Q: The target is the anti-anti-sigma factor from Streptomycetaceae: MSQVSFAVRRGGGGAGPVVLALTGDIDRDESVVLAEAAASVGEGDRDLRVDLSGVRFMDSSGLHFLVALRNEAEARGARFSLSGVRPQAARLVRLVGLEDFLGLPPETRSA

The starting nanobody, numbered sequentially along its chain, is: QVQLVESGGGLVQPGRSLRLSCAASGYTESILLMAWYRQAPGKQRELVASINIVGKINYADSVKGRFTISRDNGKNTVYLQMNSLKPEDTAVYYCNVDRSDYWGQGTQVTVSS

Modelled complex:
Amino acid sequence: MSQVSFAVRRGGGGAGPVVLALTGDIDRDESVVLAEAAASVGEGDRDLRVDLSGVRFMDSSGLHFLVALRNEAEARGARFSLSGVRPQAARLVRLVGLEDFLGLPPETRSA
Amino acid sequence: QVQLVESGGGLVQPGRSLRLSCAASGYTESILLMAWYRQAPGKQRELVASINIVGKINYADSVKGRFTISRDNGKNTVYLQMNSLKPEDTAVYYCNVDRSDYWGQGTQVTVSS
Repeated sequence: MSQVSFAVRRGGGGAGPVVLALTGDIDRDESVVLAEAAASVGEGDRDLRVDLSGVRFMDSSGLHFLVALRNEAEARGARFSLSGVRPQAARLVRLVGLEDFLGLPPETRSA
Repeated sequence: QVQLVESGGGLVQPGRSLRLSCAASGYTESILLMAWYRQAPGKQRELVASINIVGKINYADSVKGRFTISRDNGKNTVYLQMNSLKPEDTAVYYCNVDRSDYWGQGTQVTVSS
């Protein structure tokens, strides 16, 4: 059923951000897994980093998920960041003007 | 299947106002970016205003302070309030979603004495 999975890493001794690593394709059929992931990182005072290096595809439901996570982190005083954003996801973020909101670096030309 | 229906255009005198509406249907979730473009005869289509799902708004310099974009987050509807209209605002106005290649028929705005 699920085409995406997640893992949460908290670092030894509580150092650094909580890292939510997603792997697979994200679409609206994955809402249950995404809700579980959000619940797993939705508390505490540590910053949140979402690692998208395992995500080759996402649609607008993936963006709604990231917006919600960013808003929830900011509401509890934590910083939100992304890492490992692949080209398809980066293009989607920029297409709809969310690059500054989600913290995506400025677009650079590839070779 | 997606449909975009623009409305609210017309013929008005300079200095008057119009309010454009665009209803987007065939979407199952809120649209991430909604925008108005316009195209005058012999010119390229240009961005007039955009608003995304988090409320980030952009305007073309030529309309800042005169036009206001807004959206109804629950209905996938975008509006353009156009005040202090000038003859150079004459164009067909199109709405667009997510910077797609899909375009409706648009609505004509003509500003003339």

All structures and outcomes here are computed, and none is measured.

What does Glu29→Gln do in the binder's CDR1?

A: Predicted affinity stays about level. Glu29 hydrogen-bonds to the target's Ser60. Glutamine keeps that bond, adds one to the backbone of the target's Ser61 and rests against that residue, all without a clear benefit. The negative charge seems dispensable, and the starting design remains the incumbent.

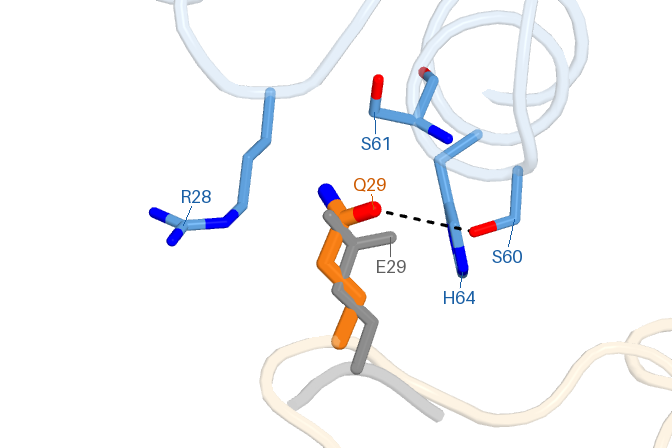
Glu29→Gln beside the target's Arg28, Ser60, Ser61 and His64, with the old side chain gray, the new one orange and target residues blue. The close-ups each come from a single predicted structure, whose polar contacts are dashed; the text counts only contacts that most of the models share.

Q: What about Asn52→Gly in CDR2?

A: The modelled interaction gets weaker. Asn52 hydrogen-bonds to the target's backbone at Val96 and Gly97, where a helix gives way to a loop. The mutant cannot be placed reliably, plausibly because glycine has no side chain to make those bonds.

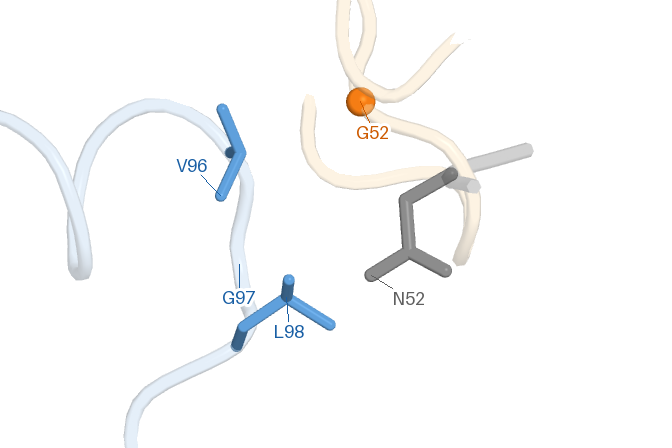
Asn52→Gly with the target's Val96, Gly97 and Leu98.

Q: And Arg99→Lys in CDR3?

A: Predicted binding is essentially unchanged. Both side chains lie against the target's Leu95, and each has a hydrocarbon stem that could serve this purpose. The incumbent keeps its arginine.

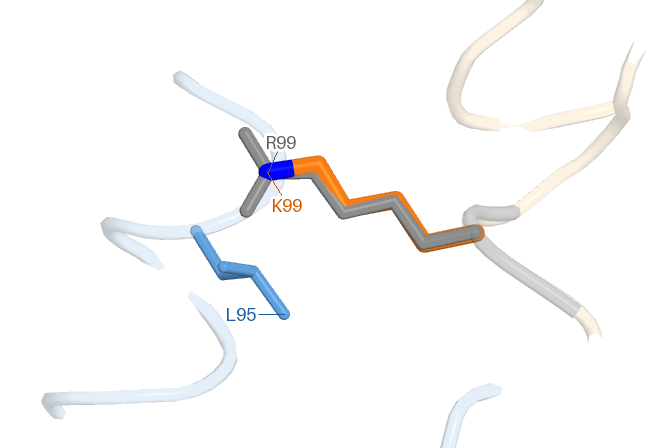
Arg99→Lys near the target's Leu95, with the old binder laid onto the new pose.

Q: How does Leu32→Ala in CDR1 fare?

A: This mutant is a poorer predicted binder. Leu32 nestles among the target's Ser60, Leu63, His64 and Val96, bridging two helical stretches. With alanine, the docking becomes uncertain. A methyl group is probably too small to fill that partly hydrophobic site.

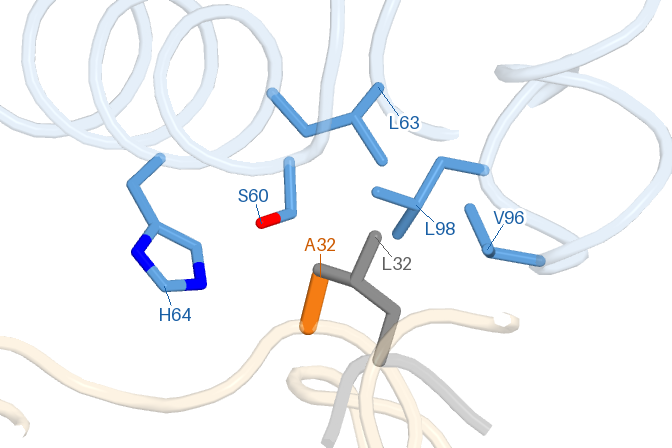
Leu32→Ala among the target's Ser60, Leu63, His64, Val96 and Leu98.

Q: What happens with Leu32→Gln?

A: Predicted affinity falls sharply, and no dependable binding arrangement emerges. Glutamine is close to leucine in size, but it would bring a polar amide up to the target's Leu63 and Val96, whose side chains offer no hydrogen bonds in exchange for lost water. Bulk alone appears insufficient.

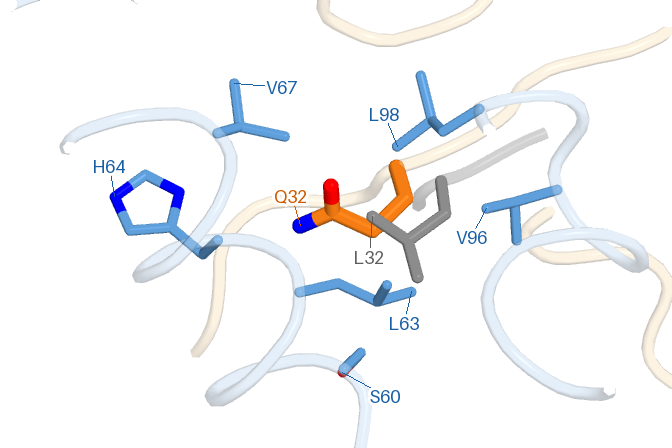
Leu32→Gln among the target's Ser60, Leu63, His64, Val67, Val96 and Leu98.

Q: Next door in the binder, what does Leu33→Pro do?

A: The mutant is expected to be a much weaker binder. Leu33 leans on the target's Val96, while the proline version has no trustworthy placement. Proline restricts the backbone and removes its amide hydrogen, so it may distort the end of CDR1 as well as shortening the hydrophobic contact.

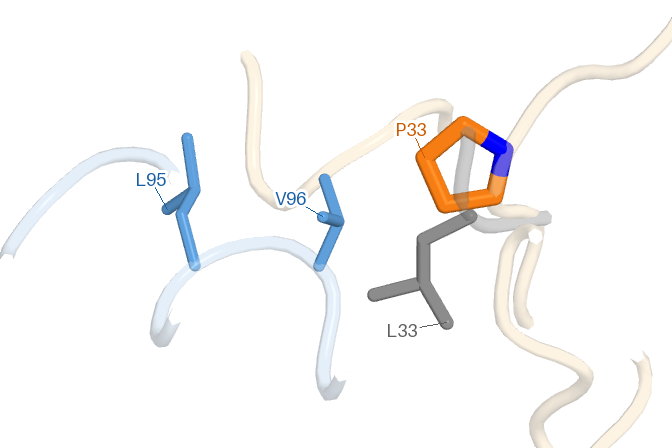
Leu33→Pro near the target's Leu95 and Val96, with the mutant laid onto the earlier design's pose.

Q: How does Asn52→Asp compare with the incumbent?

A: It is predicted to bind far more weakly, and its position on the target is unresolved. Aspartate has nearly the shape of asparagine, but its charged side chain cannot ordinarily donate hydrogen bonds. If Asn52 donates to the backbone carbonyls of the target's Val96 and Gly97, the substitution would turn attraction into repulsion.

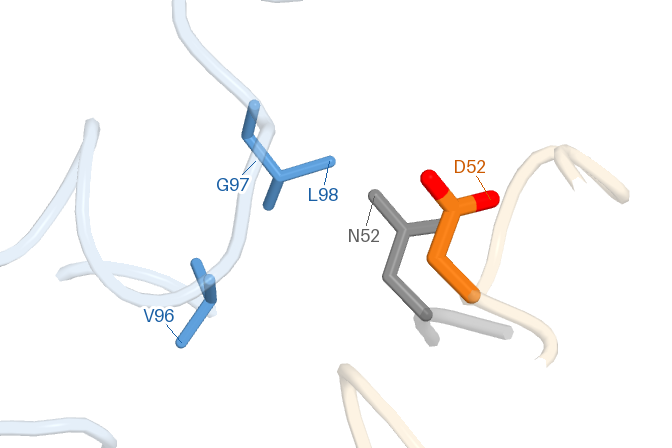
Asn52→Asp with the target's Val96, Gly97 and Leu98.

Q: What comes of Glu29→Val?

A: Predicted affinity falls. Valine's side chain cannot make the hydrogen bond to the target's Ser60 that glutamate and glutamine both form, and the complex is no longer modelled with confidence. This suggests that the position needs a polar group with some reach.

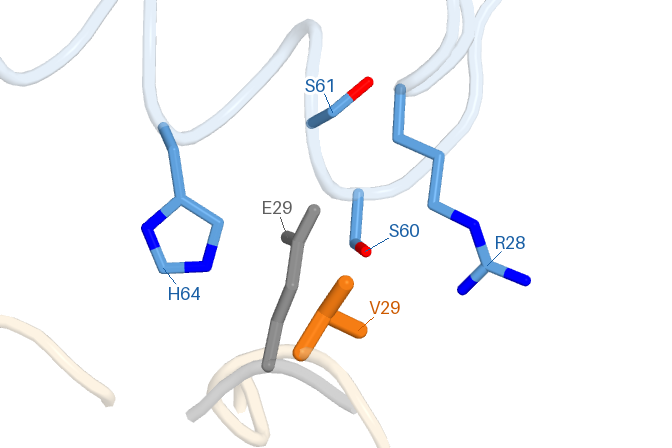
Glu29→Val near the target's Arg28, Ser60, Ser61 and His64, with the mutant laid onto the earlier design's pose.

Q: And Asp98→Asn in the binder's CDR3?

A: The modelled interaction gets much stronger, and this mutant becomes the incumbent. Aspartate only grazes the target's Leu95 and Val96, and asparagine only grazes its Ser60 and Leu95. Elsewhere, the binder's Ser30 trades a backbone hydrogen bond to the target's His64 for packing against Ser60 and His64. These contacts hardly explain so large a gain. Removing a charge near hydrophobic residues may lower the cost of shedding water.

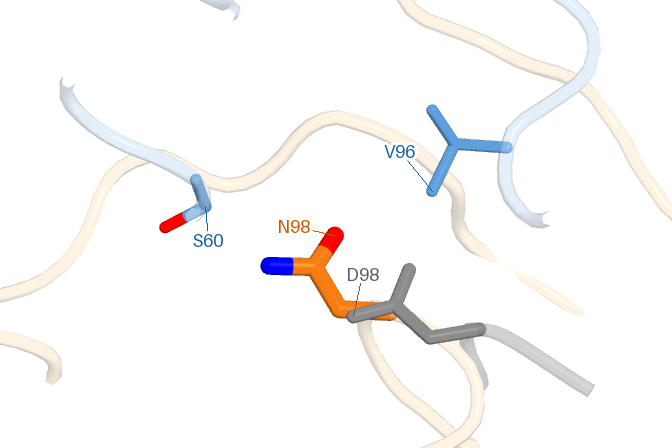
Asp98→Asn with the target's Ser60 and Val96.

Q: With Asn98 carried forward, what does Leu32→Tyr do?

A: It makes a much poorer predicted binder. Leucine's fit among the target's Ser60, Leu63, His64 and Val96 gives way to an uncertain pose. Tyrosine's rigid ring and hydroxyl are probably too much for this site to accommodate.

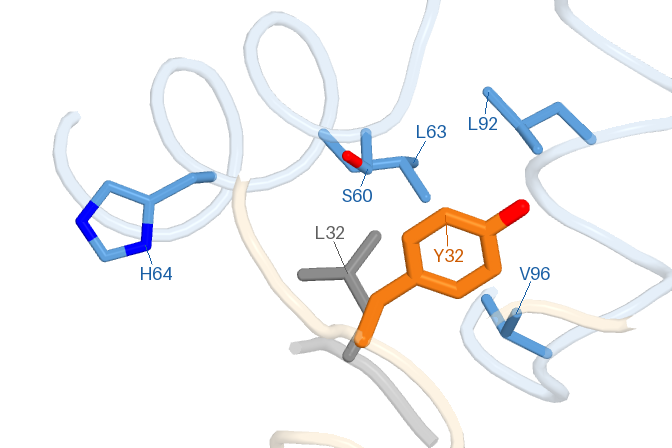
Leu32→Tyr among the target's Ser60, Leu63, His64, Leu92 and Val96.

Q: What about Thr28→Tyr in CDR1?

A: There is no clear change in predicted affinity. In the incumbent, the binder's Thr28 just brushes Arg28, on a target loop, whereas tyrosine settles against it. Aromatic rings often pair well with arginine, but this contact brings no evident advantage, so threonine stays.

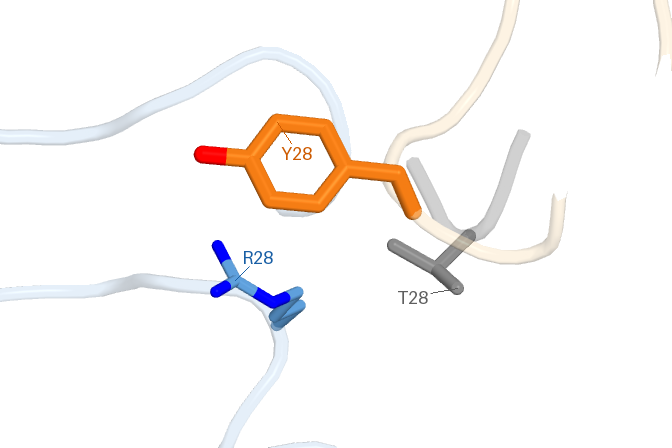
The binder's Thr28→Tyr beside the target's Arg28.

Q: How does Ser30→Phe, also in CDR1, turn out?

A: The mutant is predicted to bind more tightly and takes over as the incumbent. Ser30 touches the target's Ser60 and His64 and makes a backbone hydrogen bond to Ser60. Phenylalanine keeps all of this and also reaches the target's Arg28 and Ser61, although the binder's Leu32 loses contact with His64. The broad ring likely covers a surface that serine leaves open, with arginine and histidine as suitable partners.

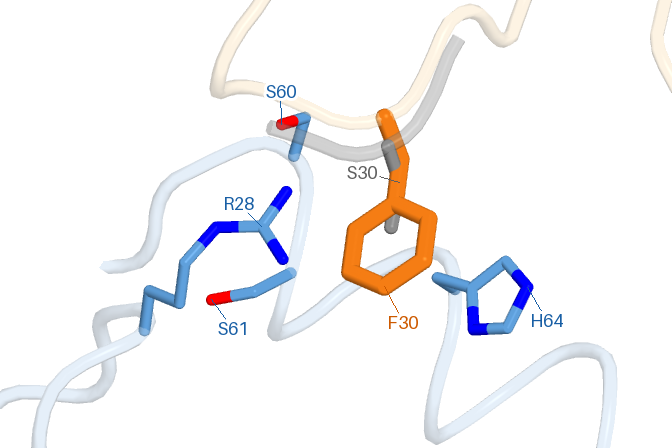
Ser30→Phe with the target's Arg28, Ser60, Ser61 and His64.

Q: What does Asn52→Asp do now that the binder has Phe30 and Asn98?

A: Predicted affinity again drops steeply. Asn52 still bonds to the target's backbone at Val96 and Gly97 in the incumbent, and aspartate again leaves the docking in doubt. The gains in the other loops apparently cannot make up for a mismatch here.

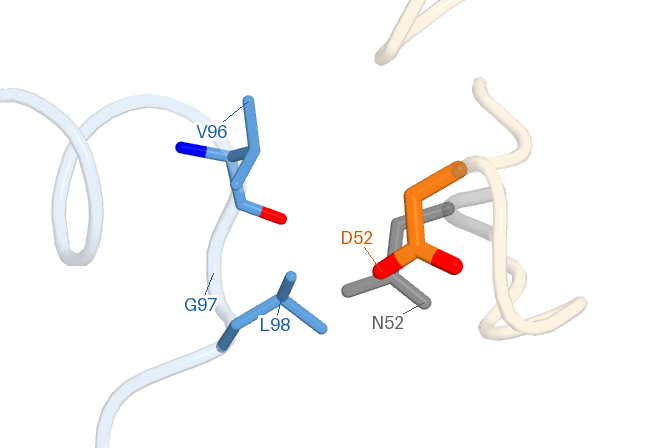
Asn52→Asp beside the target's Val96, Gly97 and Leu98.

Q: And Phe30→Leu?

A: The modelled interaction gets much weaker. Leucine retains the backbone hydrogen bond to the target's Ser60 and the contact with His64, but loses the packing against Arg28, Ser60 and Ser61. Being hydrophobic seems not to be enough, as a branched side chain does not cover the same area as a flat ring.

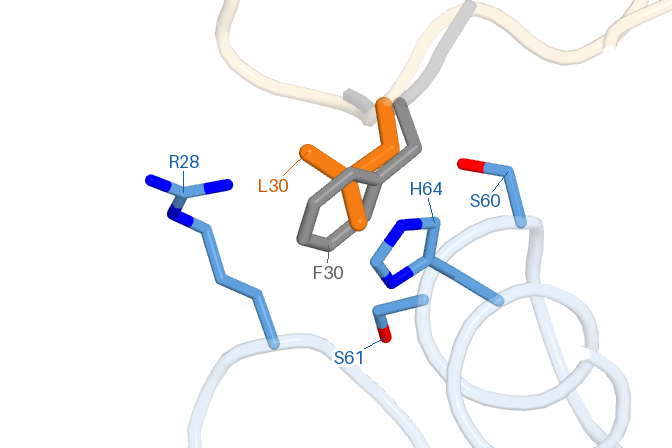
Phe30→Leu with the target's Arg28, Ser60, Ser61 and His64.

Q: What is the effect of Leu33→Trp?

A: This mutant is expected to be a weaker binder. Tryptophan sits against the target's Val96, as leucine does, and finds no new partner. The contacts leave the decline unexplained, though the large ring may be awkward to fit.

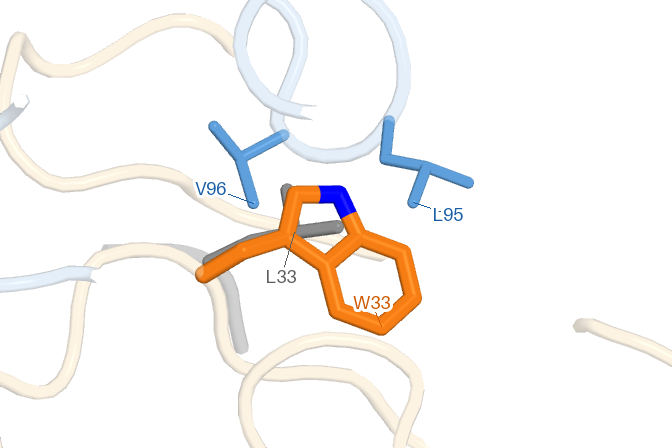
Leu33→Trp near the target's Leu95 and Val96.

Q: How about Phe30→Gly?

A: Predicted affinity falls a long way. The ring's packing and the backbone hydrogen bond to the target's Ser60 disappear, leaving only glancing contact with Ser60 and His64. The binder's Leu32 regains His64, which does not compensate. The missing ring is the likely cause, and glycine may also loosen the loop.

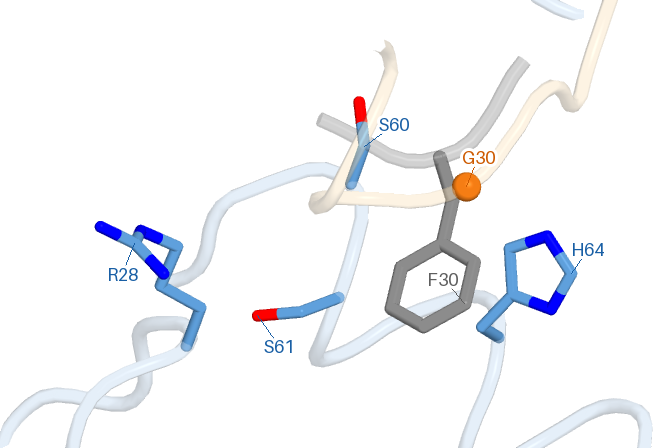
Phe30→Gly with the target's Arg28, Ser60, Ser61 and His64.

Q: What does Asn52→Thr give?

A: It gives a far poorer predicted binder. Threonine rests on the target's Leu98 instead of bonding to the backbone at Val96 and Gly97, and a salt bridge between the binder's Lys56 and the target's Glu99 is lost too. Together with the glycine and aspartate mutants, this suggests a need for the reach and hydrogen-bonding pattern of asparagine's amide.

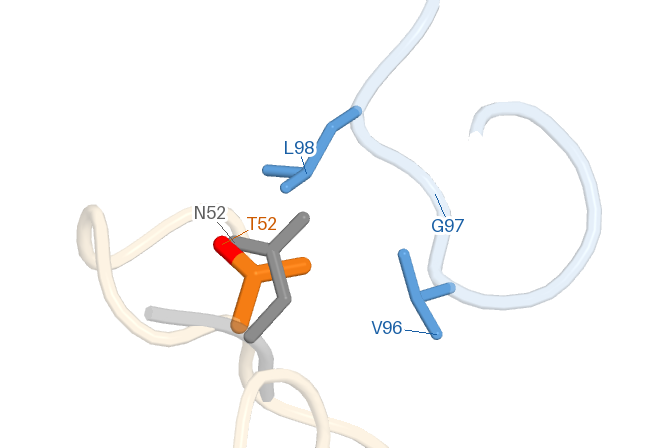
Asn52→Thr with the target's Val96, Gly97 and Leu98.

Q: And Val54→Ser in CDR2?

A: The mutant is predicted to bind much more weakly. Val54 tucks against the target's Val67, Leu98 and Phe101, a hydrophobic cluster on its helices. The serine version finds no convincing pose, presumably because a small polar side chain is a poor cover for that patch.

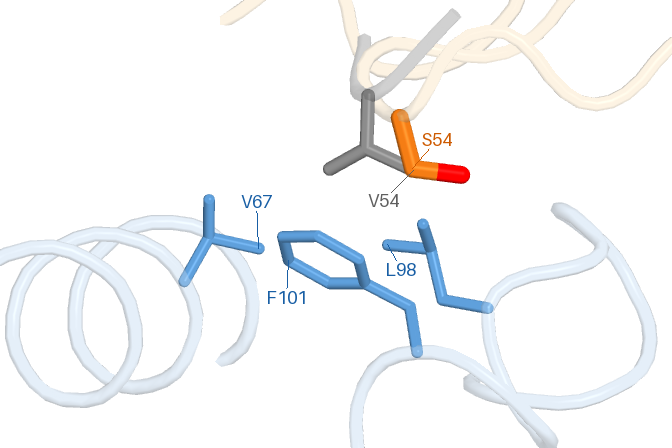
Val54→Ser with the target's Val67, Leu98 and Phe101.

Q: What happens with Leu32→Phe?

A: The modelled interaction gets far weaker. Phenylalanine keeps leucine's contacts with the target's Ser60, Leu63 and Val96 and adds His64 and Leu98. However, the binder's Phe30 loses its backbone hydrogen bond to Ser60 and its packing on Ser60 and Ser61. The larger side chain seems to push its neighbor out of place, so extra contacts at one position come at a cost to another.

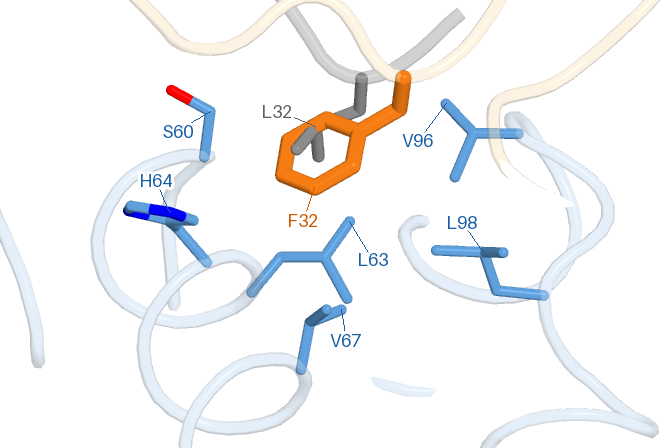
Leu32→Phe among the target's Ser60, Leu63, His64, Val67, Val96 and Leu98.

Q: Which design is best overall?

A: It is the incumbent carrying Asp98→Asn and Ser30→Phe, which is expected to be a much stronger binder than the starting design and has a confidently modelled interface. Its sequence is: QVQLVESGGGLVQPGRSLRLSCAASGYTEFILLMAWYRQAPGKQRELVASINIVGKINYADSVKGRFTISRDNGKNTVYLQMNSLKPEDTAVYYCNVNRSDYWGQGTQVTVSS

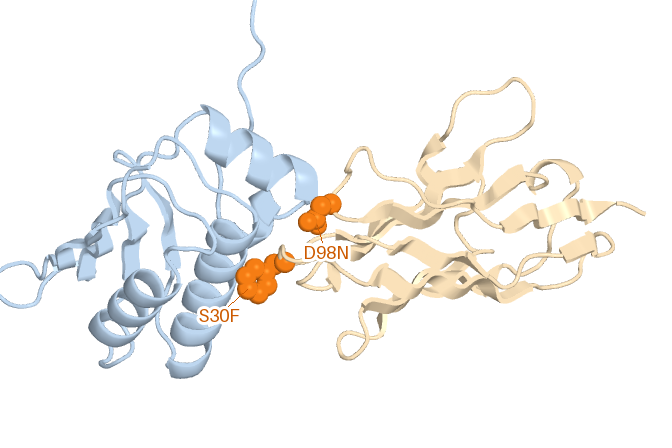
The whole final complex, with the target pale blue, the binder pale orange and the side chains that differ from the start as orange spheres.

Q: What does this target want from a binder?

A: The predictions favor closely fitted hydrophobic side chains alongside specific hydrogen bonds. In CDR1, they favor phenylalanine at 30, spread over the target's Arg28, Ser60, Ser61 and His64, and leucines at 32 and 33, against its Leu63 and Val96 and its Val96 respectively. In CDR2, they favor asparagine at 52 for the target's backbone at Val96 and Gly97, and hydrophobic valine at 54 for its Val67, Leu98 and Phe101. The binder's Lys56 pairs with the target's Glu99, though no substitution tests it directly. In CDR3, neutral asparagine is preferred to aspartate at 98.

There is some latitude at binder positions 28 (threonine or tyrosine), 29 (glutamate or glutamine) and 99 (arginine or lysine), each in the design where it is tried. The predictions argue against valine at 29, leucine or glycine at 30, small, polar or aromatic replacements at 32, proline or tryptophan at 33, glycine, threonine or aspartate at 52, and serine at 54.